Nanobody variants against a bacterial DNA helicase

The target is a bacterial DNA 3'-5' helicase, possibly just one domain of it: MYQKLRALRLELARAQGVPPYVIFHDTTLMEIARARPRSLAGLGAVSGVGEAKLERYGPQFLKAVREA

The starting nanobody, numbered sequentially along its chain: QVQLQESGGGLVQAGGSLRLSCTTSGFTSSIRLYSWFRQAPGEEREFVGAIIARSPLTDYADSVKGRFTISRDNAKNTFYLQMNSLKTEDTAVYYCAAIASLTDDPDDFRSVAYWGQGTQVTVSS

A model of the two together, with the target as the first chain:
Amino acid sequence: MYQKLRALRLELARAQGVPPYVIFHDTTLMEIARARPRSLAGLGAVSGVGEAKLERYGPQFLKAVREA
Amino acid sequence: QVQLQESGGGLVQAGGSLRLSCTTSGFTSSIRLYSWFRQAPGEEREFVGAIIARSPLTDYADSVKGRFTISRDNAKNTFYLQMNSLKTEDTAVYYCAAIASLTDDPDDFRSVAYWGQGTQVTVSS
């Protein structure tokens, strides 16, 4: 799971021309990988996932969790 | 602190419709996301759907997609679950929930979940 989410983060970071930590910090990404949230509510409950990032990146990260 | 109260539950025939309401109070500006869950007897609580507090972005469980719709009226501090084409499998206690910021600081990503007390929905054949 974590390696899949790291790959998605890198893809998004490259598309936006920003470092990967601007998408999510490593600790947040590890927590998403551990919790494996399958809903916006589950993802929104993860520490480090605020409303703006939930709206902006939530669908792509949920898709990644759901497809694993 | 956020408080939630469901209403609108009851008995409905299969194929029918029902609208649940959830009234929110307290620090409602801290809410980031509204959601509905349900729990049938002997089962674990199940995600139904969610909507972001200040965005039209929604998410639904596969079992309810196309039949259930979440909406909100921020002026009334209320959000809704419109349930159409109801099936006997939809029988459960429905809970509204909110994910809220722990503080007013927009840089504080800590959150807390608040739950309503639940409302019974019974779908008869």
């Amino acid at each position: 799971m974590y390696q899949k989410l790291r790959a998605l983060r890198l893809e998004l970071a490259r598309a936006q021309g920003v470092p990967p930590y601007v998408i999510f910090h490593d600790t947040t990404l590890m927590e998403i990988a551990r919790a494996r949230p399958r809903s916006l509510a589950g993802l929104g409950a993860v520490s480090g996932v605020g409303e703006a990032k939930l709206e902006r990146y939530g669908p792509q990260f949920l898709k990644a969790v759901r497809e694993a | 602190q956020v408080q939630l109260q469901e209403s609108g539950g009851g008995l409905v025939q299969a194929g029918g419709s029902l609208r649940l309401s959830c009234t929110t109070s307290g620090f409602t500006s801290s809410i980031r996301l509204y959601s509905w869950f349900r729990q049938a007897p002997g089962e674990e609580r199940e995600f139904v759907g969610a909507i972001i507090a200040r965005s039209p972005l929604t998410d639904y469980a596969d079992s309810v997609k196309g039949r259930f719709t979440i909406s909100r009226d921020n002026a009334k501090n209320t959000f809704y679950l419109q349930m159409n084409s109801l099936k006997t499998e939809d029988t459960a206690v429905y809970y509204c929930a909110a994910i809220a910021s722990l503080t007013d600081d927009p840089d504080d990503f800590r959150s807390v979940a608040y739950w309503g007390q639940g409302t019974q929905v019974t779908v008869s054949s």

All structures and binding effects described here are computed predictions, and none is a measurement.

1. What happens on changing the binder's phenylalanine 109 to glycine? This CDR3 residue rests against the target's Gly48 and Gly50. Result: Computed binding is about the same, and the starting design remains the template, the best design so far. Gly109 only grazes the target loop from Val46 to Gly50, which suggests that the ring adds little.

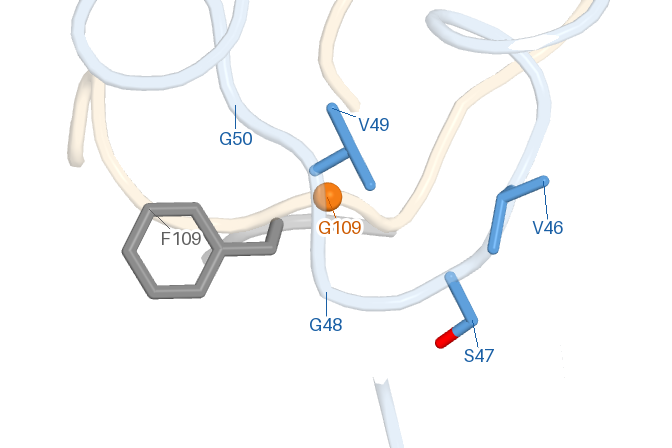
Phenylalanine 109 to glycine beside target Val46 to Gly50, with the old side chain gray, the new residue orange and the target blue. Here and below, any dashes link polar atoms that lie close in one sampled model; the text counts only contacts that most of the models share.

2. What comes of two CDR1 mutations together, arginine 32 to proline and leucine 33 to tyrosine? Arg32 touches the target's Gly50 and Glu51, and Leu33 its Leu40 and Ala41. Result: The pair ranks worse and is dropped. The binder cannot be placed reliably on the target. Proline may distort the loop or tyrosine may crowd the surface, but their effects cannot be separated.

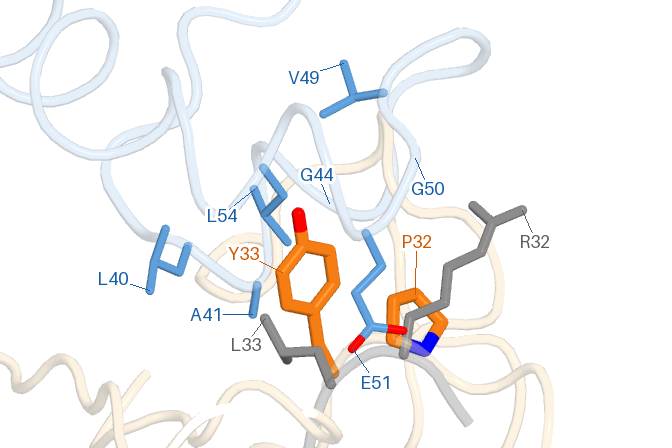
Arginine 32 to proline and leucine 33 to tyrosine, overlaid on the template's pose near target Leu40, Ala41, Gly50 and Glu51.

3. How does the binder fare with arginine 32 to phenylalanine, replacing the side chain that lies on target Gly50 and Glu51? Result: The mutation is predicted to strengthen binding and enters the template. Phe32 keeps both contacts and also reaches the target's Leu54, probably a better partner for a nonpolar ring than for a charged group.

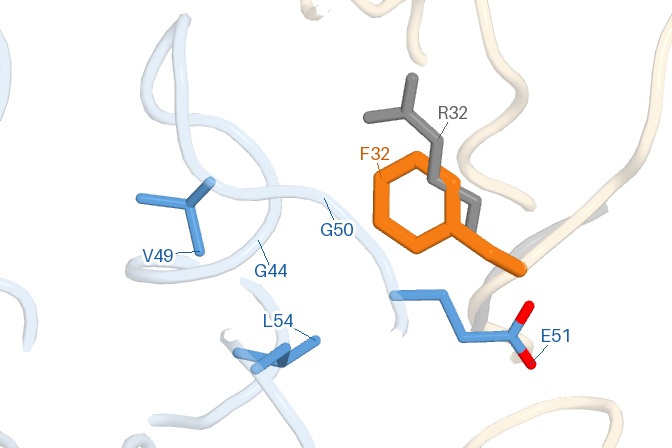
Arginine 32 to phenylalanine, with target Gly50, Glu51 and Leu54.

4. What does phenylalanine 109 to glycine do in this template? Here the binder's Phe109 leans on target Gly48, and their backbones share a hydrogen bond. Result: Computed binding goes up, and Gly109 is kept. The hydrogen bond survives without the side-chain packing. The contacts do not explain the gain, but the contrast with round 1 shows that a mutation's effect can depend on the rest of the binder.

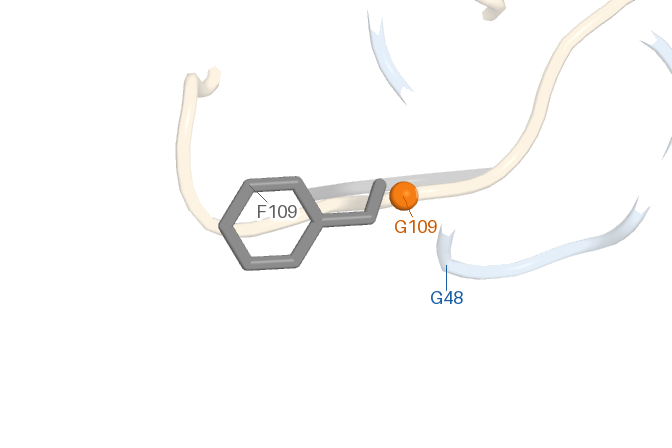
Phenylalanine 109 to glycine next to target Gly48.

5. What if the binder takes both serine 35 to arginine and arginine 54 to histidine? Ser35 in CDR1 just brushes target Ala41, while Arg54 in CDR2 forms a salt bridge with target Glu51. Result: The variant is expected to be a far weaker binder, so the template stands. Its position on the target is uncertain. A lost salt bridge and a bulky charge beside Ala41 are both plausible causes.

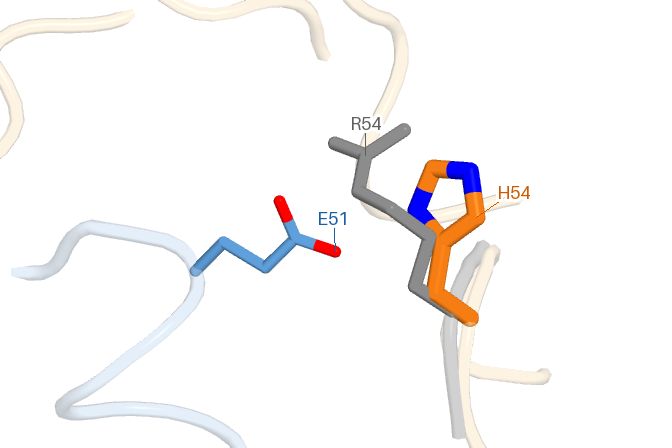
Arginine 54 to histidine, with target Glu51.

6. What is the effect of leucine 57 to methionine in CDR2, where the leucine sits against target Leu40, Glu55 and Pro59? Result: The predicted effect is negative, and Leu57 stays. Methionine touches the same residues, but the binder's Leu33 loses contact with target Leu54. The branched leucine may hold the surrounding packing in place better.

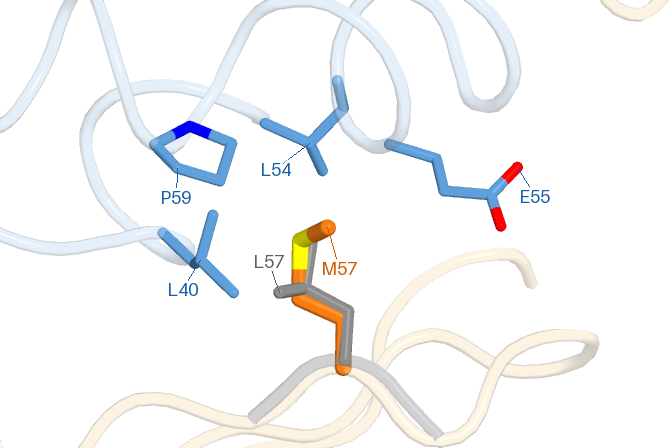
Leucine 57 to methionine among target Leu40, Leu54, Glu55 and Pro59.

7. How do serine 35 to methionine and isoleucine 99 to leucine act together? The binder's Ser35 scarcely reaches target Ala41, and Ile99 in CDR3 meets target Ala41, Gly44 and Ala45. Result: The pair ranks better and joins the template. Met35 now packs against Ala41, which binder residues 33 and 99 no longer do, while Leu99 holds Gly44 and Ala45. Methionine may fill space that serine leaves open, though neither mutation can be credited alone.

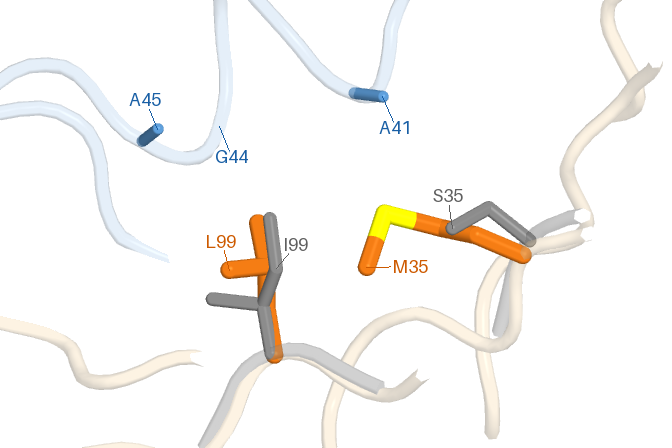
Serine 35 to methionine and isoleucine 99 to leucine, with target Ala41, Gly44 and Ala45.

8. What follows from glycine 109 to leucine, where the binder's backbone hydrogen-bonds to that of target Gly48? Result: The ranking is essentially unchanged, and the template keeps glycine. Leucine retains the bond and adds packing against Gly48, which apparently counts for little.

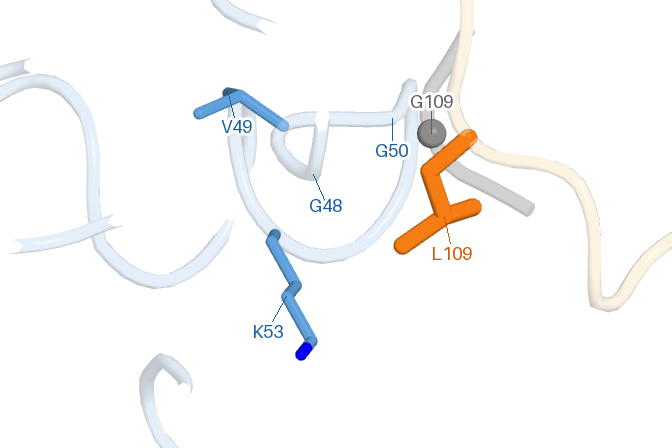
Glycine 109 to leucine near target Gly48, Val49, Gly50 and Lys53.

9. How does leucine 57 to methionine fare with Met35 and Leu99 in the binder? Leu57 still contacts target Leu40, Glu55 and Pro59. Result: Computed binding goes down, and the mutation is set aside. Met57 keeps Glu55 and Pro59 but loses Leu40, and the hydrogen bond from binder Gly109 to target Gly48 disappears. As in round 6, methionine seems to disturb the fit beyond its own position.

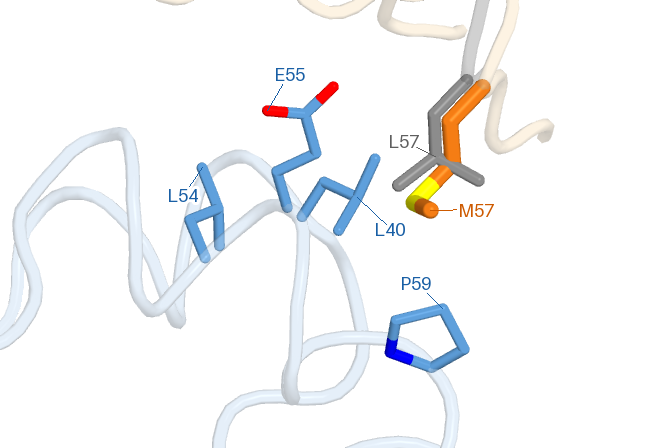
Leucine 57 to methionine, with target Leu40, Leu54, Glu55 and Pro59.

10. What about leucine 99 to aspartate, where the binder lies against the target's helical Gly44 and Ala45? Result: This is predicted to weaken binding greatly, and Leu99 remains. No dependable binding geometry emerges. Burying a carboxylate against such small, uncharged residues probably strips it of water with nothing in return.

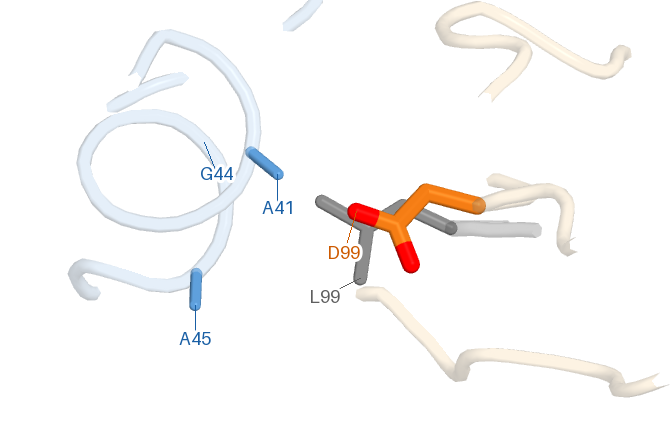
Leucine 99 to aspartate beside target Ala41, Gly44 and Ala45.

11. What does aspartate 59 to arginine do in CDR2? Asp59 touches target Leu40, hydrogen-bonds to its backbone and forms a salt bridge with target Arg66. Result: The variant ranks far worse and is discarded. The complex cannot be modelled with confidence. Arginine likely forfeits the hydrogen bond and sets a positive charge against Arg66.

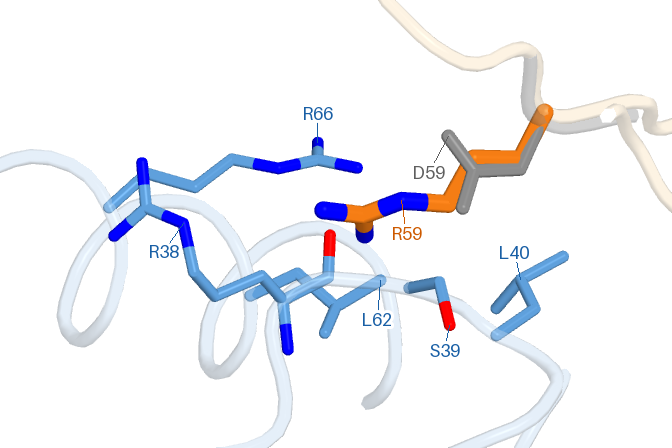
Aspartate 59 to arginine, overlaid on the template's pose near target Ser39, Leu40 and Arg66.

12. How does the binder respond to isoleucine 52 to methionine? This CDR2 residue rests on Glu51, Leu54 and Glu55 of a target helix. Result: The variant is expected to be a stronger binder and becomes the template. Met52 has the same partners, so the contacts alone give no reason. Its flexible, unbranched chain may follow the helix surface more closely.

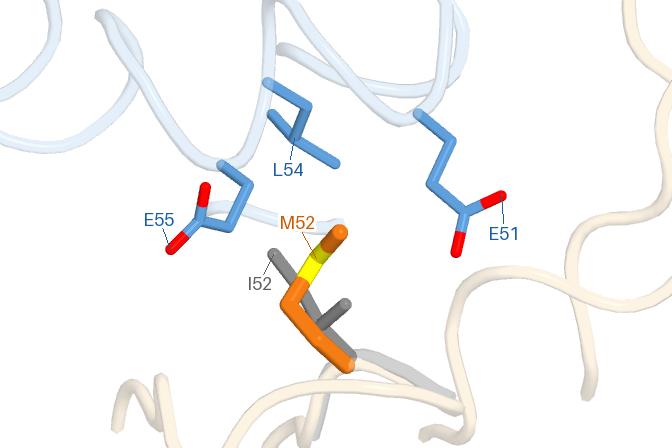
Isoleucine 52 to methionine, with target Glu51, Leu54 and Glu55.

13. What happens with serine 55 to leucine, at a CDR2 position touching target Glu55? Result: The predicted effect is negative, so serine is retained. Leucine touches the same glutamate, whose charge may be better suited to a small polar neighbour.

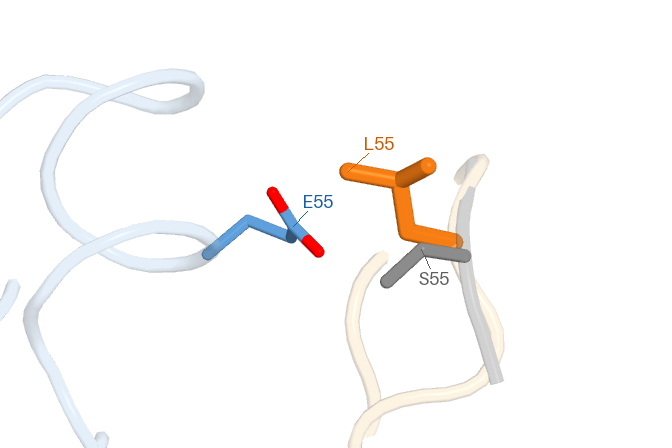
Serine 55 to leucine beside target Glu55.

14. What comes of methionine 52 to arginine, where the binder meets target Glu51, Leu54 and Glu55? Result: Computed binding goes down sharply, and Met52 stays. The variant has no trustworthy placement on the target. Despite the nearby glutamates, this spot probably calls for nonpolar packing against Leu54 and the glutamates' carbon stems.

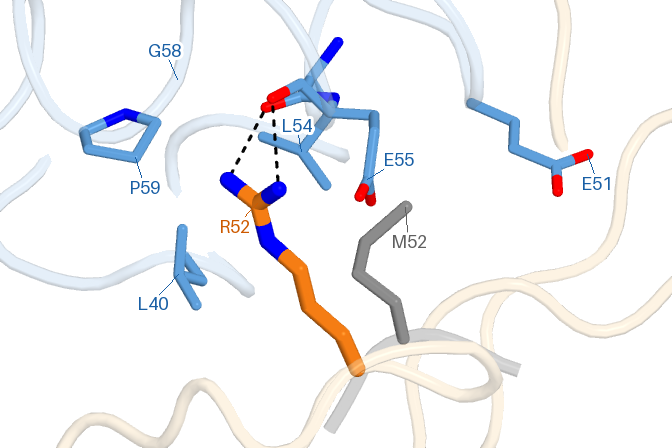
Methionine 52 to arginine near target Leu40, Glu51, Leu54 and Glu55.

15. What does threonine 58 to valine do? This CDR2 residue makes only glancing contact with target Leu40. Result: The predicted effect is neutral, and the template is unchanged. Valine is just as peripheral, so the threonine hydroxyl seems to matter little.

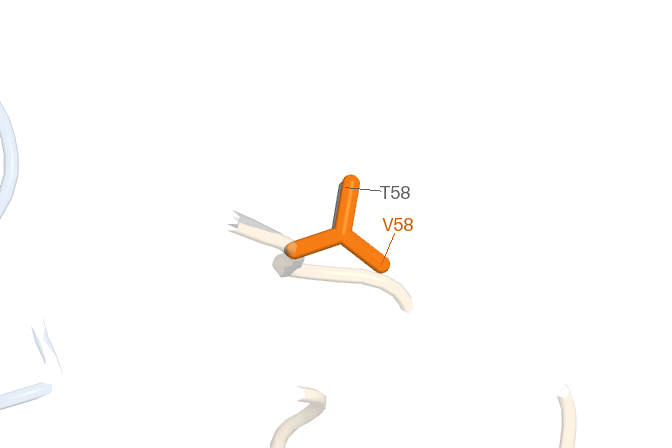
Threonine 58 to valine, with no target residue close enough to draw.

16. How does glycine 109 to leucine fare with Met52 in the binder? Gly109 still shares a backbone hydrogen bond with target Gly48. Result: The variant ranks about the same, and glycine stays. Leucine again keeps the bond and rests on Gly48, suggesting that extra packing on this loop brings little benefit.

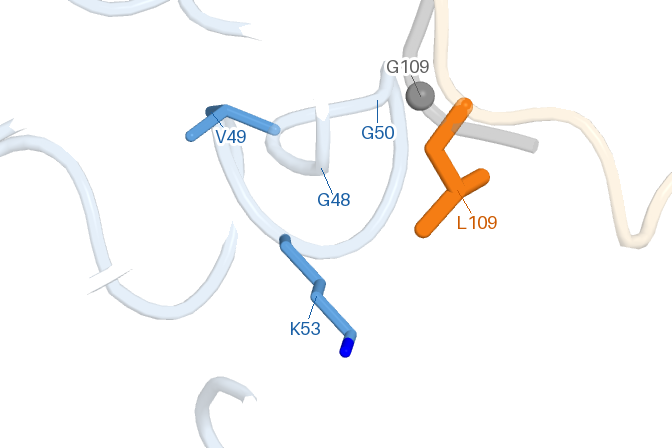
Glycine 109 to leucine, with target Gly48, Val49, Gly50 and Lys53.

The best design overall is the template from round 12, which ranks far better than the start and has a confidently predicted interface. It carries arginine 32 to phenylalanine, serine 35 to methionine, isoleucine 52 to methionine, isoleucine 99 to leucine and phenylalanine 109 to glycine.

Its sequence: QVQLQESGGGLVQAGGSLRLSCTTSGFTSSIFLYMWFRQAPGEEREFVGAIMARSPLTDYADSVKGRFTISRDNAKNTFYLQMNSLKTEDTAVYYCAALASLTDDPDDGRSVAYWGQGTQVTVSS

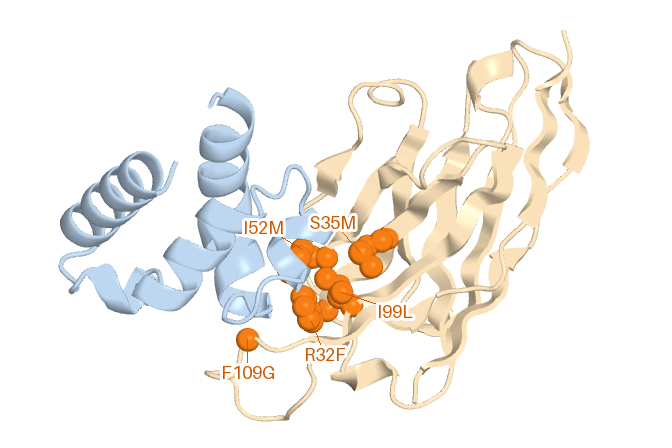
The final complex, with the target pale blue, the binder pale orange and the side chains that differ from the start as orange spheres.

What does this target want from a binder? The predictions favor a nonpolar core. Binder Phe32 and Met52 cover the target helix around Leu54, Leu33 spans target Leu40, Ala41 and Leu54, and Leu57 meets target Leu40, Glu55 and Pro59. Binder Met35 and Leu99, favored as a pair, lie on target Ala41 and Gly44 respectively, and the framework's Phe37 and Phe47 also contact Ala41.

Around that core, the predictions favor matched polar groups: binder Asp59 for target Arg66 and the Leu40 backbone, a small Ser55 beside target Glu55, and probably Arg54 for target Glu51. Binder Gly109 and Ser111 hydrogen-bond to the target backbone at Gly48 and Gly44 respectively, and leucine serves about as well as glycine at 109.

The mutations the predictions most disfavor in the binder are arginine at 52 or 59, aspartate at 99, and Arg35 combined with His54. Met57, Leu55 and the pairing of Pro32 with Tyr33 are also expected to weaken binding.